Designing a minibinder against an LprI-like lysozyme inhibitor domain

The target, a lysozyme inhibitor LprI-like N-terminal domain-containing protein from Gammaproteobacteria (possibly one domain of it): MLPAVLSAGEDRCKDPITTPDINYCAYQEVLAAEEVMDRYLAASRERFAEEPEVVAAIDTAQESWLEYRDKHCGSVYTLWSGGSVRGLMANQCRLDSTEHRTYELWQAFLTFMDSTPPVLPEPKRDSE

The starting binder, 77 residues long: NPPLNLKDLLGGKDYKYYSWAALLKMFQLVIKFAVKSISEESVAEIIRILEEMIKDPSVSEKQKQQARELIEKLRNR

Structure prediction before any mutation:
Amino acid sequence: MLPAVLSAGEDRCKDPITTPDINYCAYQEVLAAEEVMDRYLAASRERFAEEPEVVAAIDTAQESWLEYRDKHCGSVYTLWSGGSVRGLMANQCRLDSTEHRTYELWQAFLTFMDSTPPVLPEPKRDSE
Amino acid sequence: NPPLNLKDLLGGKDYKYYSWAALLKMFQLVIKFAVKSISEESVAEIIRILEEMIKDPSVSEKQKQQARELIEKLRNR
């Protein structure tokens, strides 16, 4: 059952024991952060929908950022080669990078120069 | 599945292979996700490494405080 599968996934991360368990749990955090980033990306594109050159620039930058994230966090994975934590370290790199990217999108596209409330709340920052 | 041990976490390298920032991040993550799964021997080793970090004058006060918090978590696990 879909609800039971979702509950089992969270139960796996309640008290993880092995490095595969820890890596899986870190990966789930990456997926959740990517969903948040996608929401902020969509809001950025929607706010500037009347300016297709801005939207195109946002999309181009997002594509380059994703490629950079993959390569950089791949280098972290390689640094920790031989270690049981290499997947964990790479997934934490992806998480940190994704949360920072969400903040960049918010800061650039979803805030105003005056006291108007931002389009979406200030996103959480990495490790802060 | 065996308990988490420091040698395997470090990939067989000496801890001084890594920077203080890299070690601190790795310890934060392992403790965050699985502090109870760290072997008793590795807990003692990690505490000694964190104590060395706290005494190092090149380490920022923010990082030293983070290291102290990890020691507390390890001692109270």

The site on the target combines a helical stretch from T19 to E29, another from V85 to D96, the helix end at L79 and W80, and loops at D15 to T18 and S81 to S84. All structures and outcomes here are computed, so a change in rank reflects predicted binding and no measurement. Each mutant is made from the running best and compared with it. Target residues are labelled as such, and all others belong to the binder.

The mutant with N1F and F33M ranks about the same as the start. N1 lies against target T18, and the phenylalanine adds target I17. In the second helix, F33 spreads over target I22, C25, A26, E29 and L88, whereas methionine holds only I22. Gain and loss may offset each other, and neither edit is kept.

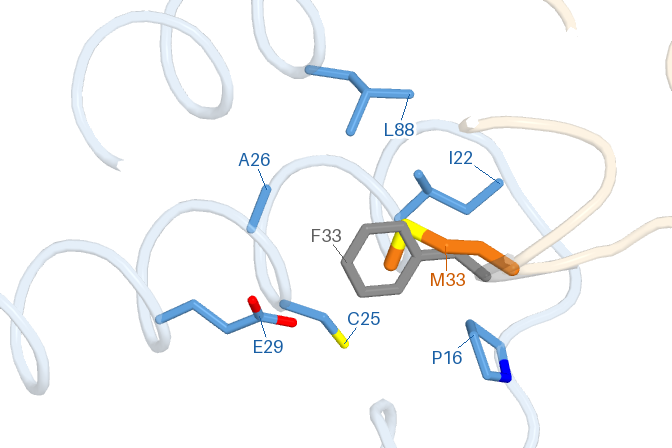
F33M near target I22, A26 and L88, with the old side chain gray, the new one orange and target residues blue. Each close-up shows one of several predicted models, with close polar atoms joined by dashes; only those that persist from model to model count as bonds in the text.

Y17W on its own leaves the rank essentially unchanged. Both rings rest on target L79 from a binder loop, and the larger one finds no new partner. Tyrosine stays.

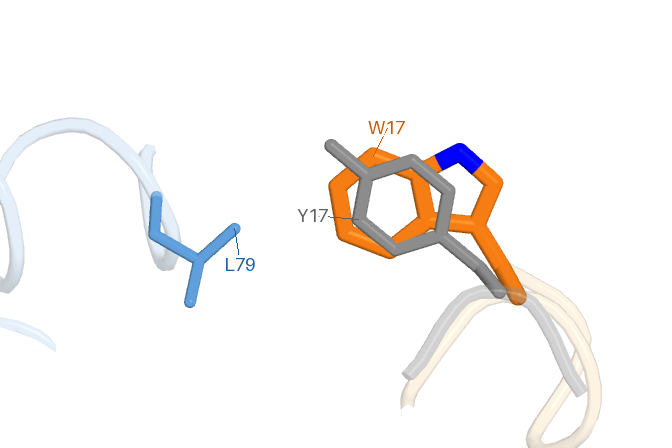
Y17W beside target L79.

With D8S, K32H and F33L, the design ranks level with the start. Serine retains D8's backbone hydrogen bond to target S84 and adds further bonding to that residue. Histidine gives up K32's salt bridge to target E29, and leucine keeps only target L88 from the patch F33 covered. The extra bonding may compensate for these losses, but the edits are dropped.

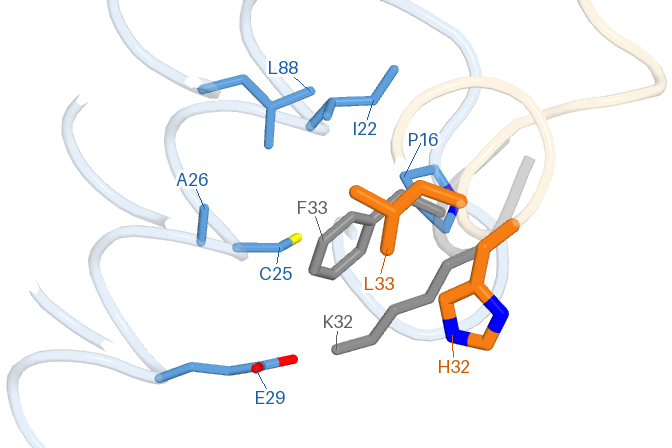
F33L and K32H with target I22, E29 and L88.

L4Q with L10F makes no real difference to the rank. L4 only grazes target I17, T19 and I22, and glutamine makes no lasting contact. In the first helix, phenylalanine turns L10's faint touch on target W80 into proper packing. That brings no net benefit in this pair, which is set aside.

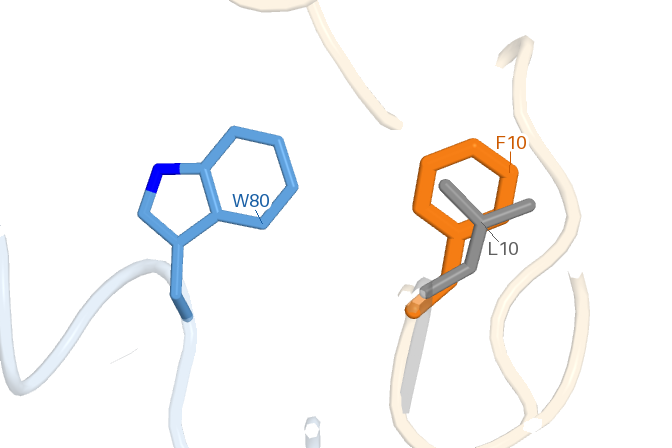
L10F next to target W80.

K32R, F33L and E41D together also rank about the same. Arginine trades the salt bridge with target E29 for a hydrogen bond to target Q92, and leucine again reaches only target L88. Position 41 has no stable hold on the target with either acid. The start remains the running best.

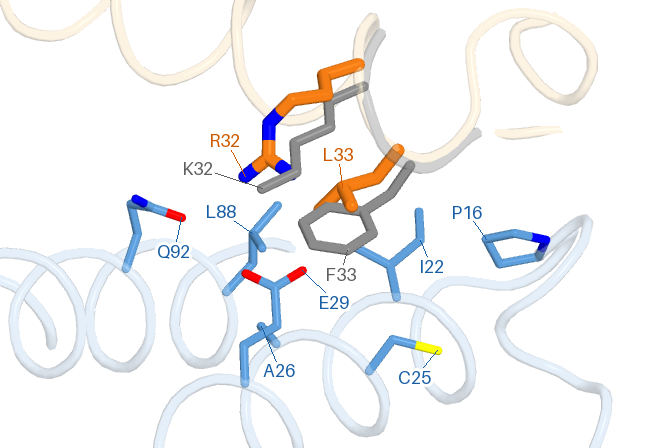
F33L and K32R with target E29, L88 and Q92.

The mutant carrying L29V and A34K ranks better. L29, in the second helix, packs against target L88 and Q92, and valine adds target M89. Position 34 rests on target I22 as either alanine or lysine. K32 gains a hydrogen bond to target Q92, while K13 and S37 lose theirs to the backbone of target S81 and P16. The shorter side chain at 29 may let the helix settle closer, though the pair does not isolate it. Both edits enter the running best.

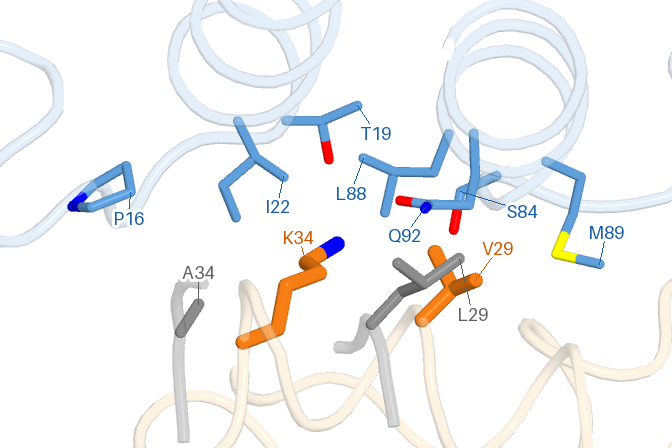
L29V and A34K with target I22, L88, M89 and Q92.

Adding L9Y and V30L produces no appreciable change in rank. Tyrosine sits on target V85 just as leucine does, and position 30 only brushes V85 at either size. The added bulk finds no new surface, and neither edit is retained.

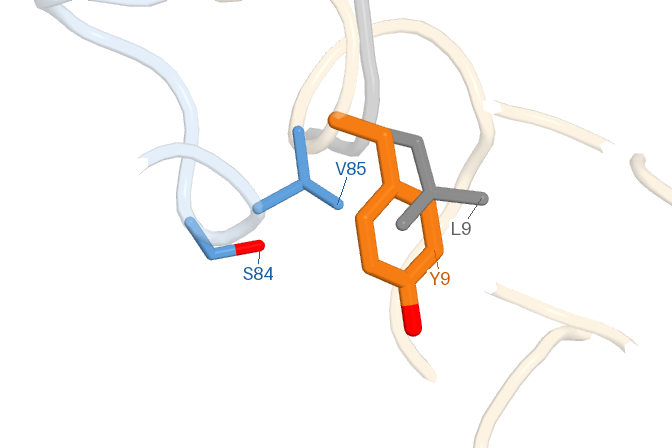
L9Y near target S84 and V85.

Y18W paired with V30L ranks worse and is discarded. Tryptophan contacts target L79 and W80, as tyrosine does, and L30 again skims target V85, so the contacts do not explain the drop. Because V30L was tolerated alongside L9Y, a poorer fit of the larger ring at 18 is the likelier cause.

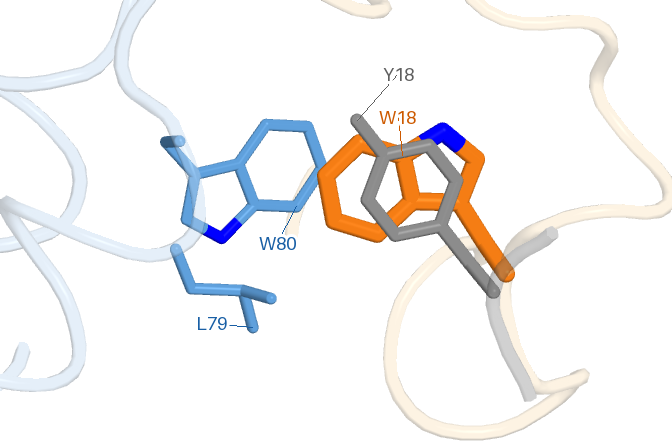
Y18W against target L79 and W80.

G11L and K25Y give a mutant that ranks worse. G11 lies lightly against target G82 and G83, and leucine reaches target W80. K25 packs on target M89 and forms a salt bridge with target D96. Tyrosine keeps M89, packs on target Q92 and D96, and hydrogen-bonds to D96 and the backbone of target Q92 and C93. These additions may fail to repay the lost charge pair, or the loop may need glycine's flexibility. Neither edit is kept.

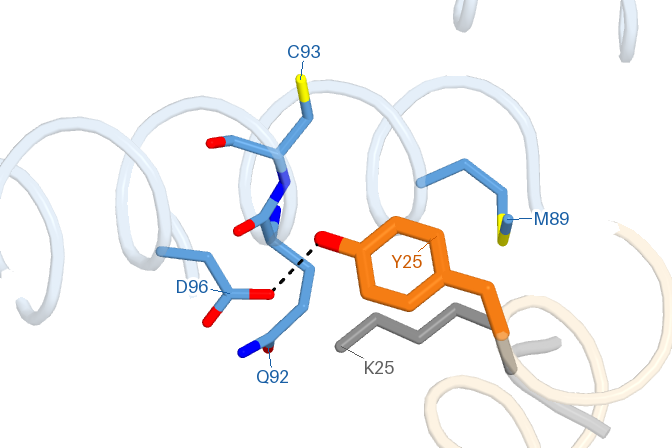
K25Y with target M89, Q92, C93 and D96.

The combination of L9Y, A22H and K34A ranks better and becomes the running best. Y9 stays on target V85 and gains a backbone hydrogen bond to target S84. A22 scarcely reaches target W80, whereas histidine packs against both L79 and W80. Alanine, restored at 34, still touches target I22. Nearby, L10 settles on W80 and K13 recovers its bond to the backbone of target S81. Since L9Y brought no gain alongside V30L, the histidine ring is a plausible contributor, but it is not tested alone.

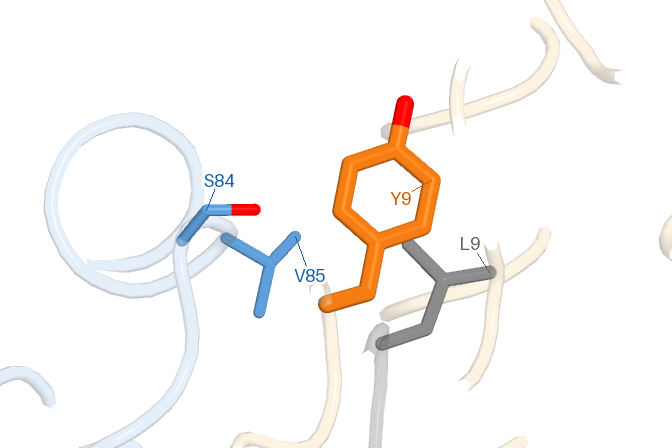
L9Y beside target S84 and V85.

With K32R and F33M, the design ranks better, and both edits are carried forward. Arginine keeps the salt bridge to target E29 while also hydrogen-bonding to target Q92, a span that suits its broad guanidinium group. Methionine holds target A26 and L88 as phenylalanine does, and exchanges target E29 for C25. Each edit appeared earlier in a mutant of unchanged rank, so the benefit may depend on their pairing or on the edits adopted since.

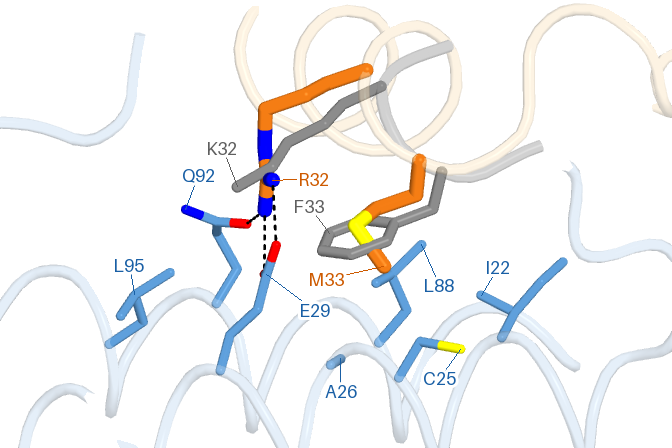
F33M and K32R with target C25, A26, E29, L88 and Q92.

M26W with K36H ranks far worse and is rejected. M26, in the second helix, nestles among target W80, V85 and M89, while K36 has only a glancing contact with target D15. The mutant cannot be placed on the target with confidence, so its contacts are unknown. A rigid indole may be too large for the space methionine fills.

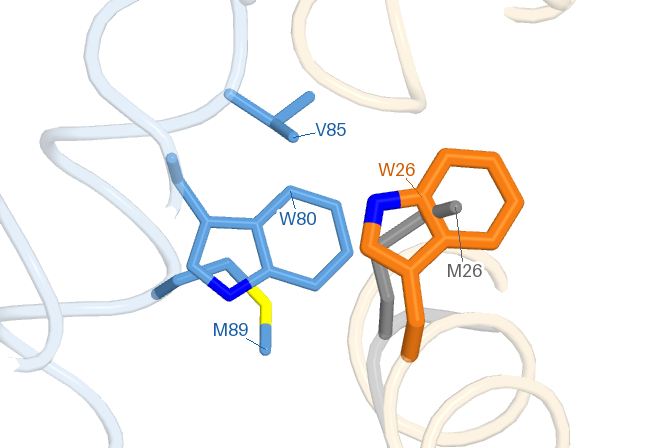
M26W with target W80, V85 and M89.

The single edit L4F ranks about the same. L4 by now packs on target I22, and phenylalanine loses that contact without finding another, which suggests this loop position contributes little. Leucine stays.

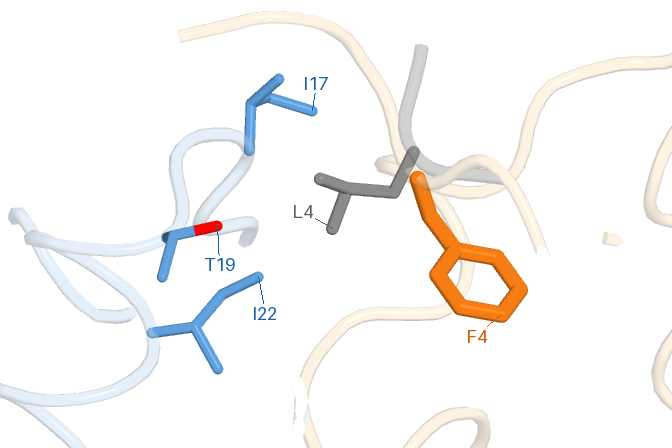
L4F near target I17, T19 and I22.

For Y9F with M26P, the rank is far worse. Phenylalanine keeps tyrosine's contact with target V85. Proline still touches target W80 and M89 but loses V85, and the loss spreads: D8 and K13 give up hydrogen bonds to target S84 and S81, and Y18 leaves target L79. Proline is short and lacks the backbone NH a helix needs, making it the likelier culprit. Both edits are dropped.

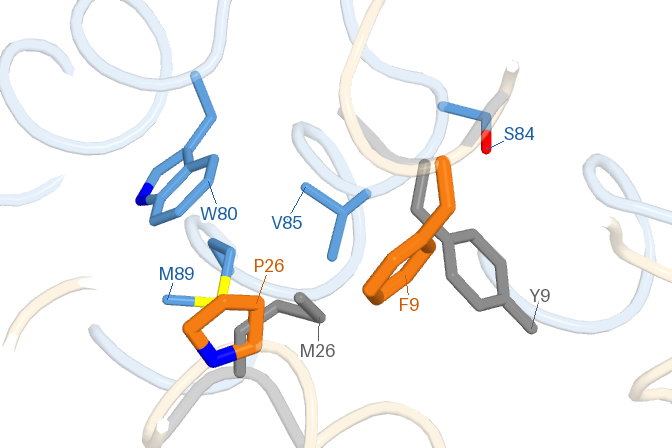
M26P and Y9F with target W80, S84, V85 and M89.

Y9R, M26F and R32S likewise rank far worse, and no reliable binding arrangement emerges. The edits replace Y9's ring on target V85 with a charged chain, stiffen the residue among target W80, V85 and M89, and remove the arginine linking target E29 and Q92. Any of these could contribute, and none is kept.

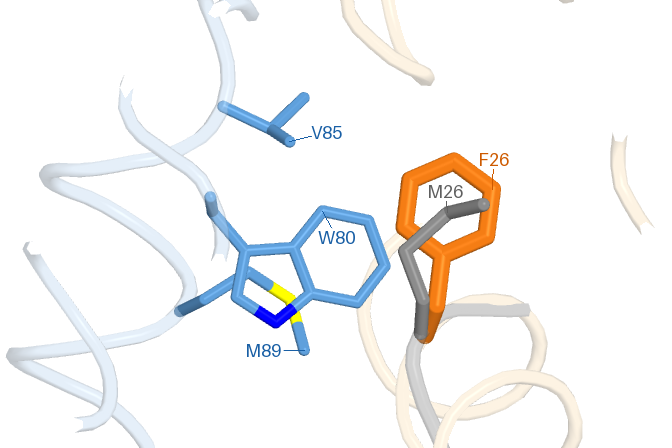
M26F with target W80, V85 and M89.

V35P alone ranks better and joins the running best. Neither residue makes a lasting target contact from the loop after the second helix. Around it, however, A34 gains target P16 and M33 gains target E29, while S37 loses a hydrogen bond to the P16 backbone. Farther off, Y9 regains its backbone bond to target S84. Proline may hold the loop in a shape that presents its neighbors well.

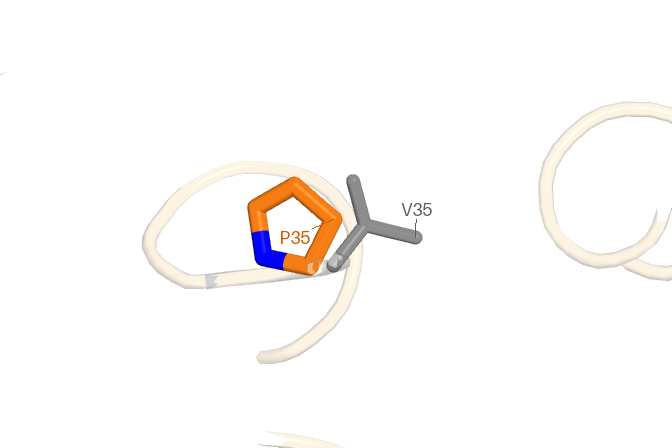
V35P, with no target residue close enough to be drawn.

The mutant with Y18L, M26R and A34V ranks far worse and is not adopted. Its placement is too uncertain to give contacts. The edits remove the ring on target L79 and W80, put a charge where methionine meets target W80, V85 and M89, and enlarge the residue against target P16 and I22. Burying arginine in that nonpolar patch is a plausible cost, though it is not isolated.

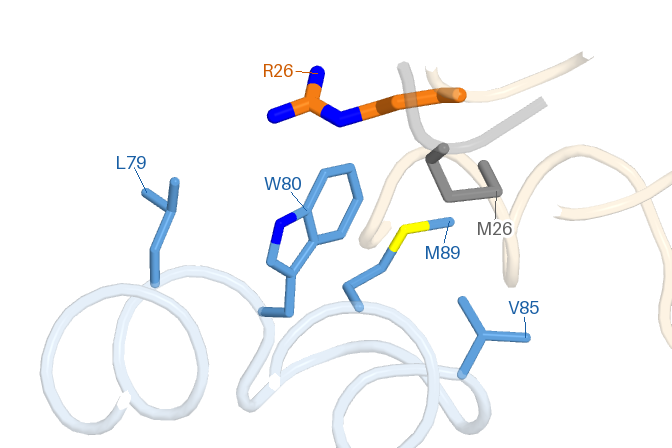
M26R with target L79, W80, V85 and M89.

The best design overall carries L9Y, A22H, L29V, K32R, F33M and V35P. It ranks far better than the start and has a confidently predicted interface: NPPLNLKDYLGGKDYKYYSWAHLLKMFQVVIRMAPKSISEESVAEIIRILEEMIKDPSVSEKQKQQARELIEKLRNR

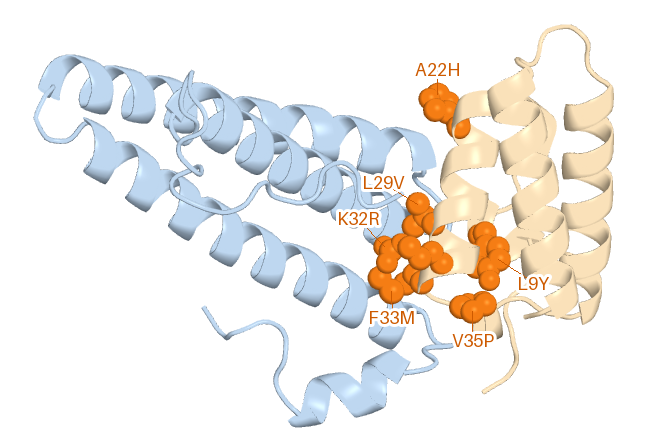
The final complex, with the target pale blue, the binder pale orange and side chains that differ from the start as orange spheres.

The predictions favor a binder that covers the target's nonpolar surface from L79 to M89 with well-fitted side chains. Methionine at 26 appears central, lying among target W80, V85 and M89. Every mutant with tryptophan, proline, phenylalanine or arginine there ranks far worse, although each carries other edits. Around it, the favored design has Y18 and H22 on target L79 and W80, L10 on W80, Y9 on V85, a compact valine at 29 against L88, M89 and Q92, and a flexible methionine at 33 across C25, A26, E29 and L88.

At the rim, the predictions favor positive side chains facing the target's acids, with K25 at target D96 and E128, and R32 at target E29 and Q92. Backbone hydrogen bonds from positions 8 and 9 hold target S84, and proline suits the loop at 35. Extra bulk at 4, 17 or 30 shows no benefit. Replacing M26 is the main thing to avoid, with weaker evidence against tryptophan at 18 and the pairing of leucine at 11 with tyrosine at 25.